Mutating an antibody against a Mini-ribonuclease 3-like protein

The target, a Mini-ribonuclease 3-like protein from Fusobacteriaceae: MVNIDLKDAGGLPLAYLGDAVWELTVREYFVEKGYKINTMNKKVKKLVNAKAQSVIFKSILEDLDEDYKAVARRAKNSNIKSFPRSCSIMEYREATAFEALIAAFYINGETCRIKKILENHISEGEK

The starting binder, an antibody Fv: VH: EVQLQQSGPELVKPGASVKVSCKASGYTFNIRTVYWVKQSHGKSLEWIGYIDASVNLVSYNQKFKGKATLTVDKSSSTAFMHLNSLTSEDSAVYYCARRRLFAKKYKVYWGQGTSVTVSS VL: DIVLTQSPASLAVSLGQRATISCKASQSLLGVVQNFLNWYQQKPGQPPKLLIYAASNLASAIPARFSGSGSGTDFTLNIHPVQEEDAATYYCQQHLDDIYTFGGGTKLEIK

Co-folded model of the target and the binder:
């Protein structure tokens, strides 16, 4: 089995993985609630977007250990060629850093942390 | 190098409480996940729970819910485990541990252990 | 809860021979890229010492005579050649989903 060395892992590849992990986590949460598909999609979109992820990123960053902060920094400073009109470049960089962190937690088997982050921000994402 | 220093041995009476401390030095303990493990004399290691202060997550082995309470003081880099309503079954050595996931190689840092003896 | 079953509970091995210790998990410990299974050595009066992480990776400063193998539910710790200082109790430990449980331990004695 191949170990991923998170110290050297590229920020954009990690963010690519973390995007899927975060969306899966959010979708699983709302599927259990029994919403109609259109309502569920709206609720998921409130948490799976650059602005929401930027807010969550800033709320957790200071309490992370230095190794995770390094992962976030590399992803935030990645060479970004384009980004959605719906957010600023800084919001997009912070969302990329958030997704890289989610991937790092997932690779390290810290799935309870990912779920707790979601639970801590459900009402924020619905407002 | 990280060192975890635990508080000294405790000799207590049944029904009392004890608070075991675990203080990090060297590397910043600003975290993170701290694990607590019980080992009764001559027996296996038993996970008590862990605390992840970065997201206010505390997870307990079901056997220790209500018995143990885990906290962290981030300013002093000290983790605490409070054991209540002690009985002779709580007599054991208690260890704190911390993982470092991102080092060049995976590492686990253990405290030296704290002996708790409950005697009537 | 995930149950880890170690076998044998004890074994005696001659100096220079191979010691083989088994750990079976009640459910798969394989994540996306790694198995969440560690091996520890513990001598009396000491905290546990990490030998192997992610089923097969040798921990820092651990001699190459220690090796781990297996995936999913079945794992093995091998010590070859066994030396006098290897007399200890060995534990497997899993950390899937941030739940941490230990096997019952295997006591290794040197003949």
């Amino acid at each position: 089995m191949v170990n991923i060395d998170l110290k050297d892992a590229g920020g954009l590849p990690l963010a690519y993985l973390g995007d899927a992990v975060w969306e899966l986590t959010v979708r699983e949460y709302f599927v259990e609630k029994g919403y109609k598909i259109n309502t569920m999609n709206k609720k998921v979109k409130k948490l799976v977007n650059a602005k929401a992820q930027s807010v969550i990123f800033k709320s957790i960053l200071e309490d992370l250990d230095e190794d995770y902060k390094a992962v976030a920094r590399r992803a935030k400073n990645s060479n970004i060629k384009s980004f959605p009109r719906s957010c600023s470049i800084m919001e997009y960089r912070e969302a990329t850093a958030f997704e890289a962190l989610i991937a790092a937690f997932y690779i390290n088997g810290e799935t309870c942390r990912i779920k707790k982050i979601l639970e801590n921000h459900i009402s924020e994402g619905e407002k | 190098e990280v060192q975890l220093q635990q508080s000294g041995p405790e000799l207590v009476k049944p029904g009392a409480s004890v608070k075991v401390s675990c203080k990090a030095s060297g590397y910043t303990f600003n975290i993170r996940t701290v694990y607590w493990v019980k080992q009764s004399h001559g027996k296996s290691l038993e996970w008590i729970g862990y605390i992840d202060a970065s997201v206010n997550l505390v997870s307990y082995n079901q056997k220790f819910k209500g018995k143990a309470t885990l906290t962290v003081d981030k300013s002093s880099s000290t983790a605490f485990m409070h054991l209540n309503s002690l009985t002779s079954e709580d007599s054991a050595v208690y260890y704190c541990a911390r993982r470092r996931l991102f080092a060049k190689k995976y590492k686990v840092y253990w405290g030296q252990g704290t002996s708790v003896t409950v005697s009537s | 809860d995930i149950v880890l079953t170690q076998s044998p509970a004890s074994l005696a091995v001659s100096l220079g021979q191979r010691a083989t210790i088994s750990c079976k998990a009640s459910q798969s410990l394989l994540g996306v890229v790694q198995n969440f299974l560690n091996w520890y050595q513990q001598k009396p009066g000491q905290p546990p010492k990490l030998l192997i992480y992610a089923a097969s990776n040798l921990a820092s400063a651990i001699p190459a005579r220690f090796s781990g193998s297996g995936s999913g539910t079945d794992f093995t710790l091998n010590i070859h050649p066994v030396q006098e200082e290897d007399a200890a109790t060995y534990y497997c430990q899993q950390h899937l989903d941030d739940i941490y449980t230990f096997g019952g331990g295997t006591k290794l004695e040197i003949k």

The site is largely helical. It includes an acidic stretch of the target (D63, D65, E66, D67), a segment from Y106 to N120 carrying R113 and K116, and the N-terminus. Numbering is sequential along each chain. All structures and binding outcomes here are computed, not measured. Each step is compared with the reference, the best design so far.

Step 1. Heavy-chain S54 rests against target D63, and light-chain D97 hydrogen-bonds to target T111. Should the combination of S54K and D97Y be avoided? Prediction: yes, binding drops sharply. No reliable binding pose emerges. Either larger side chain could crowd the interface, but their effects can't be separated.

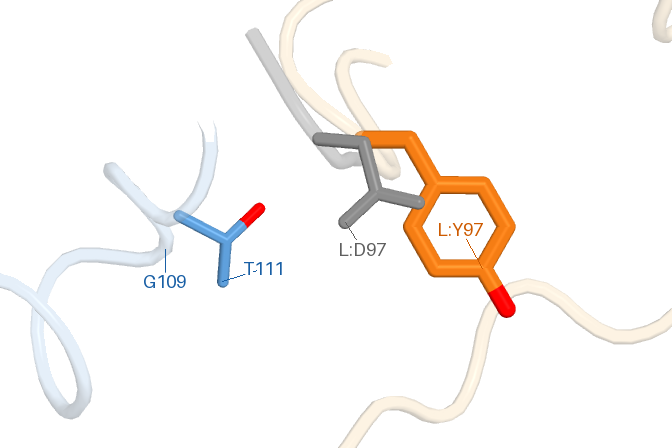
Light-chain D97Y overlaid on the reference pose near target G109 and T111, with the old side chain gray, the new one orange and target residues blue. In every panel, a dashed line is a polar contact in that particular model; the discussion ignores those that don't recur across predictions.

Step 2. Heavy-chain S54N replaces the same serine beside target D63, while light-chain Y53G removes a framework tyrosine with no consistent target contact. Is the pair likely to make the binder stickier? Prediction: no, much less sticky. The placement becomes uncertain. Asparagine may fit poorly, or the tyrosine may support nearby loops.

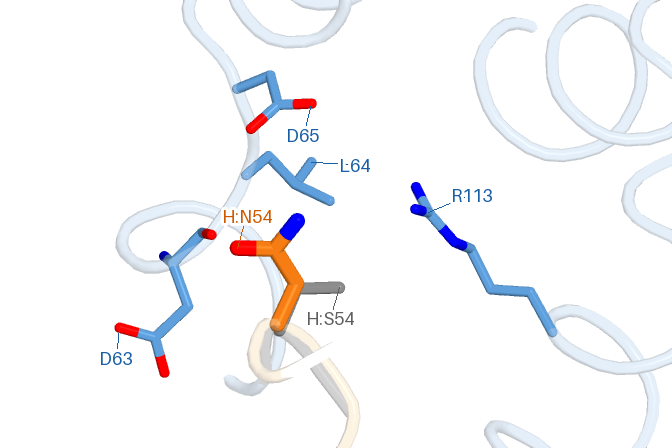
Heavy-chain S54N with target D63, L64, D65 and R113.

Step 3. Heavy-chain F102, in CDR-H3, nestles among target L6, D67, Y68 and V71. Does F102D tend to improve or spoil binding? Prediction: it tends to spoil it. The model finds no convincing pose. Aspartate probably fails to cover this mostly hydrophobic patch, and it brings negative charge toward target D67.

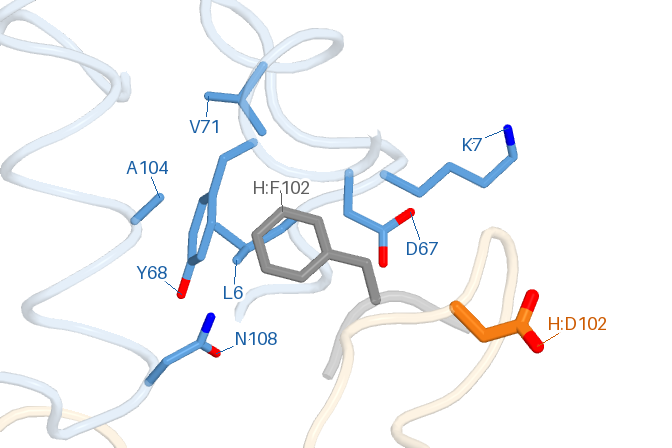
Heavy-chain F102D with target L6, D67, Y68, V71 and their neighbors.

Step 4. Heavy-chain V55 lies against target R113, K116 and I117, and its backbone hydrogen-bonds to target N120. Does V55A hurt binding? Prediction: yes, badly. The complex has no dependable pose. Alanine could still make a backbone bond, so the likelier cost is valine's two methyl groups, which lie along this helix.

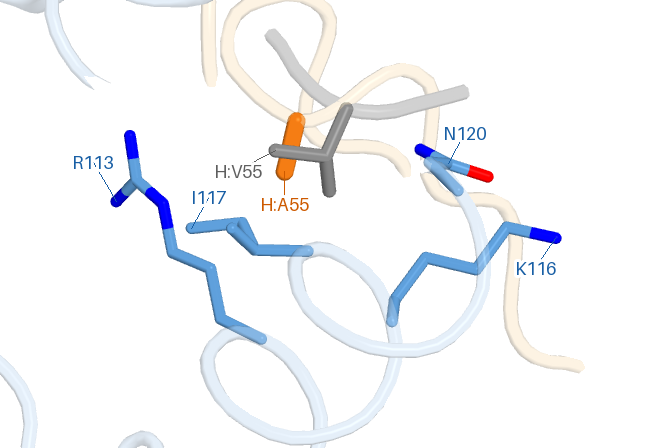
Heavy-chain V55A with target R113, K116, I117 and N120.

Step 5. Heavy-chain D52 forms a salt bridge with target R113. Should D52G be avoided? Prediction: yes, binding falls steeply. No clear docking arrangement remains. Glycine removes the arginine's charge partner and may also loosen CDR-H2.

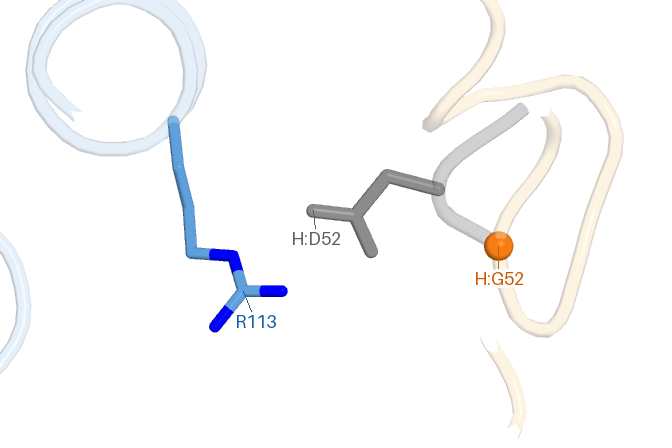
Heavy-chain D52G overlaid on the reference pose beside target R113.

Step 6. Heavy-chain N30 only grazes target E62 and D63. Is N30L likely to make the binder stickier? Prediction: yes, likely stickier. The leucine makes no lasting target contact. Elsewhere, heavy-chain F102 gains a backbone hydrogen bond to target D67 and loses touch with target V71. These contacts don't readily explain the gain, which may be indirect. N30L joins the reference.

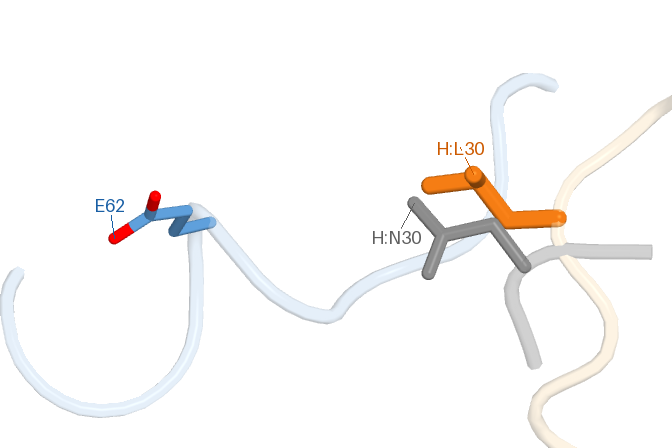
Heavy-chain N30L near target E62.

Step 7. Light-chain D98 sits against target E110, putting two negative charges together. Does D98L improve or spoil binding? Prediction: it improves it greatly. Leucine contacts target E110 and C112, probably relieving repulsion while adding nonpolar surface. Heavy-chain T33 and Y50 gain hydrogen bonds to target D65 and R113, respectively, though heavy-chain V55 and L57 lose some contacts. D98L is carried forward.

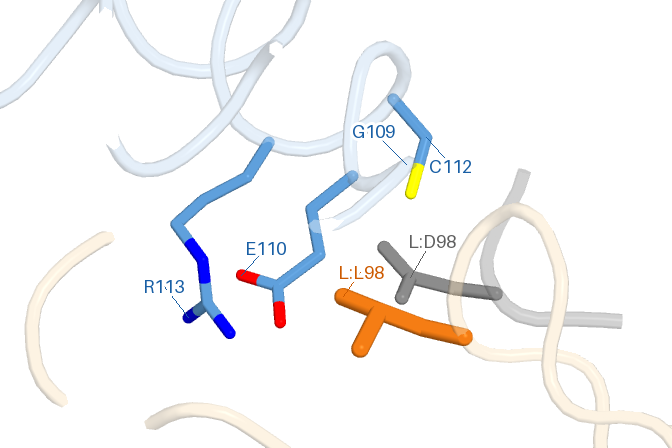
Light-chain D98L with target G109, E110, C112 and R113.

Step 8. Heavy-chain F29 brushes target E66, and heavy-chain R98 forms a salt bridge with target D65. Do F29D and R98Q together hurt binding? Prediction: yes, severely. Both new residues merely skim those same partners, and the salt bridge is gone. Making the binder more negative beside an acidic stretch is a plausible cause, though neither mutation is tested alone.

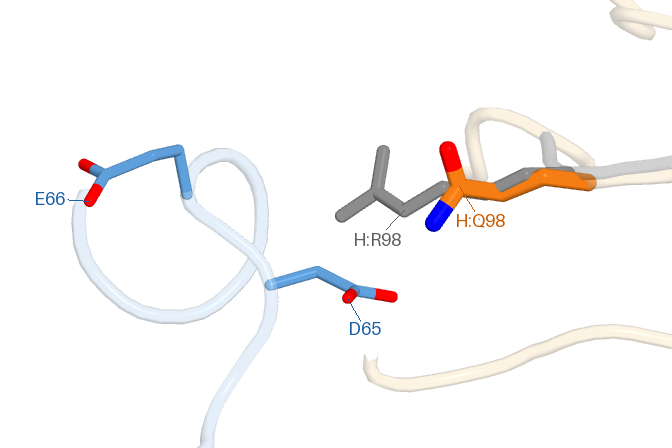
Heavy-chain R98Q with target D65 and E66.

Step 9. Heavy-chain L57 leans on target K116. Should L57I be avoided? Prediction: yes, binding drops a long way. Isoleucine actually reaches more of the target, touching C112, R113 and K116, but light-chain L30 and V33 lose contact with target M1 and I107, respectively. Branching closer to the backbone may shift the whole binder, although the contacts don't account for so large a drop.

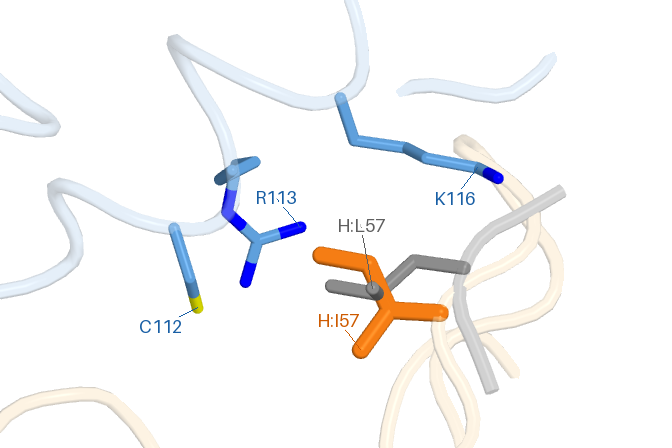
Heavy-chain L57I with target C112, R113 and K116.

Step 10. Heavy-chain L101 touches target D67 and Y68, with a backbone hydrogen bond to D67. Is L101P likely to make the binder stickier? Prediction: no, likely unchanged. Proline keeps both neighbors but lacks that bond, and heavy-chain T33 parts from target D65. The ring may compensate by stiffening the loop. The reference keeps leucine.

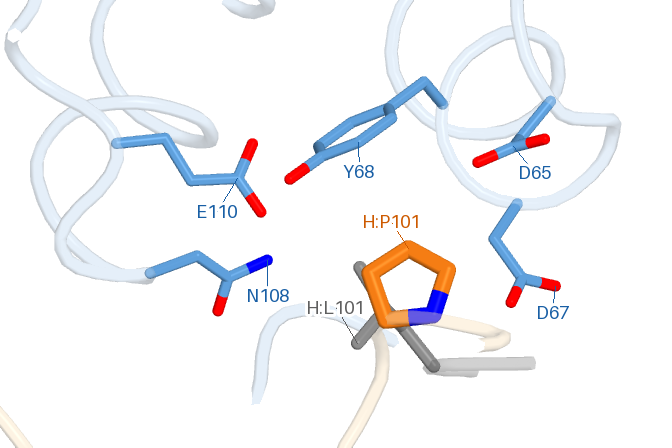
Heavy-chain L101P with target D65, D67, Y68, N108 and E110.

Step 11. Light-chain F36 covers target N108 and G109. Does F36L tend to help or harm binding? Prediction: it tends to harm it. Leucine hardly reaches either residue, and light-chain L96 also loses target G109. A broad, flat ring seems better suited to this turn.

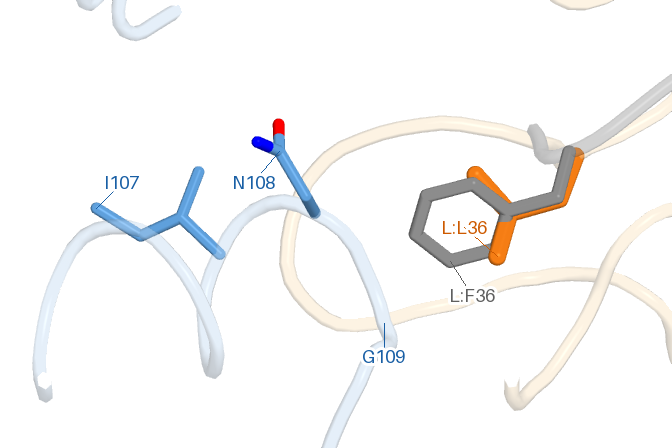
Light-chain F36L with target I107, N108 and G109.

Step 12. Light-chain D97 now hydrogen-bonds to the backbone of target T111 and C112, touches C112, and shares a backbone-to-backbone bond with target G109. Does D97M hurt binding? Prediction: yes, heavily. No trustworthy pose is found. Aspartate probably caps the start of a target helix by accepting bonds from exposed amides. Methionine, like the tyrosine in step 1, is poorly suited to that job.

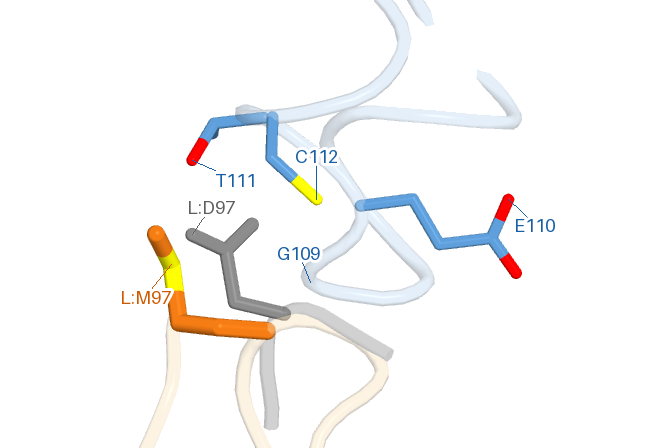
Light-chain D97M with target G109, E110, T111 and C112.

Step 13. Heavy-chain S54 still meets target D63. Light-chain V32 touches target V2 and Y106, with a backbone-to-backbone bond to V2. Should S54Y with V32F be avoided? Prediction: yes, binding is far weaker. Tyrosine stays against D63, while phenylalanine contacts target I4, L17, Y106 and I107 but loses V2. Heavy-chain R32 and T33 also lose contacts with the acidic stretch. Either ring could be pushing the binder out of position.

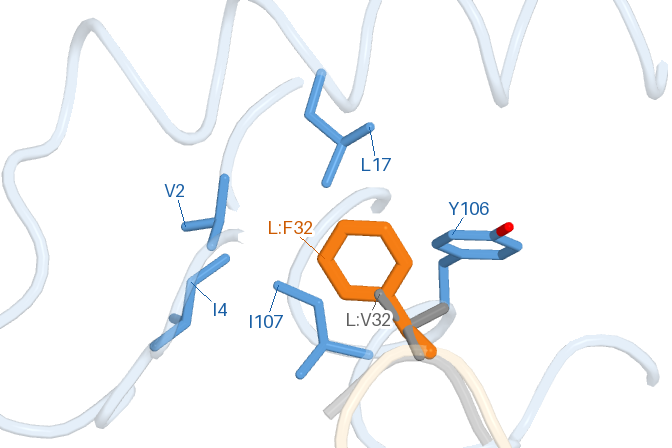
Light-chain V32F with target V2, I4, L17, Y106 and I107.

Step 14. Heavy-chain S54 borders target D63, and light-chain V33 contacts target V2, N3, I4 and I107. Are S54A and V33A together likely to make the binder stickier? Prediction: yes, likely stickier. Heavy-chain A54 meets target D63 and L64, and heavy-chain V55 regains target R113. Light-chain A33 only brushes target M1, V2 and I107. Smaller side chains may let the binder settle better, but neither mutation can take the credit alone. Both enter the reference.

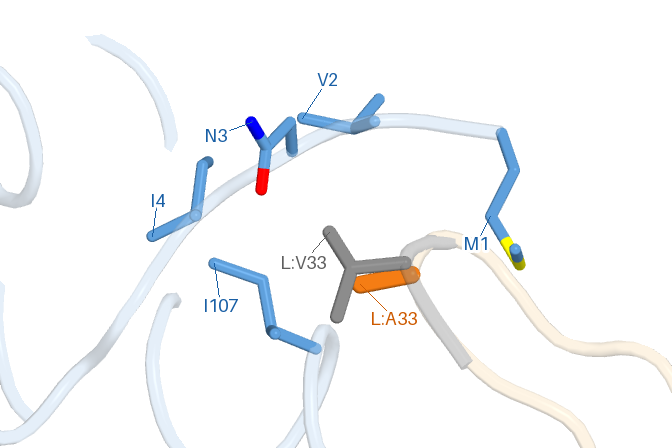
Light-chain V33A with target M1, V2, N3, I4 and I107.

The best design carries heavy-chain N30L and S54A with light-chain V33A and D98L. It has a confidently modelled interface and is predicted to bind far better than the starting antibody.

Its sequence: VH: EVQLQQSGPELVKPGASVKVSCKASGYTFLIRTVYWVKQSHGKSLEWIGYIDAAVNLVSYNQKFKGKATLTVDKSSSTAFMHLNSLTSEDSAVYYCARRRLFAKKYKVYWGQGTSVTVSS VL: DIVLTQSPASLAVSLGQRATISCKASQSLLGVAQNFLNWYQQKPGQPPKLLIYAASNLASAIPARFSGSGSGTDFTLNIHPVQEEDAATYYCQQHLDLIYTFGGGTKLEIK

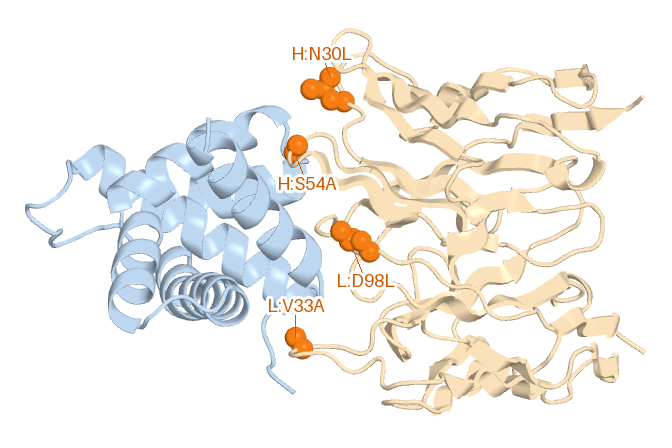
The final complex, with the target pale blue, the binder pale orange and side chains that differ from the start as orange spheres.

So what does this target want? The predictions favor matched charges. Heavy-chain R32, K74, R98 and R100 pair with the target's acidic stretch, and heavy-chain D52 pairs with target R113. On the light chain, they favor an aspartate at 97 to bond with the target backbone, but a leucine at 98 beside target E110.

They also favor well-fitted nonpolar side chains: aromatic rings at heavy-chain 102 and light-chain 36, valine at heavy-chain 55 and leucine at heavy-chain 57. Heavy-chain 101 tolerates proline, and leucine at heavy-chain 30 appears to help indirectly. Small residues look preferable at heavy-chain 54 and light-chain 33, although that evidence comes only from paired mutations.

The changes to avoid, going by these predictions, are placing acids near the target's acids, removing the aspartates at heavy-chain 52 and light-chain 97, and trimming the nonpolar anchors. Touching more target residues is not enough to improve predicted binding.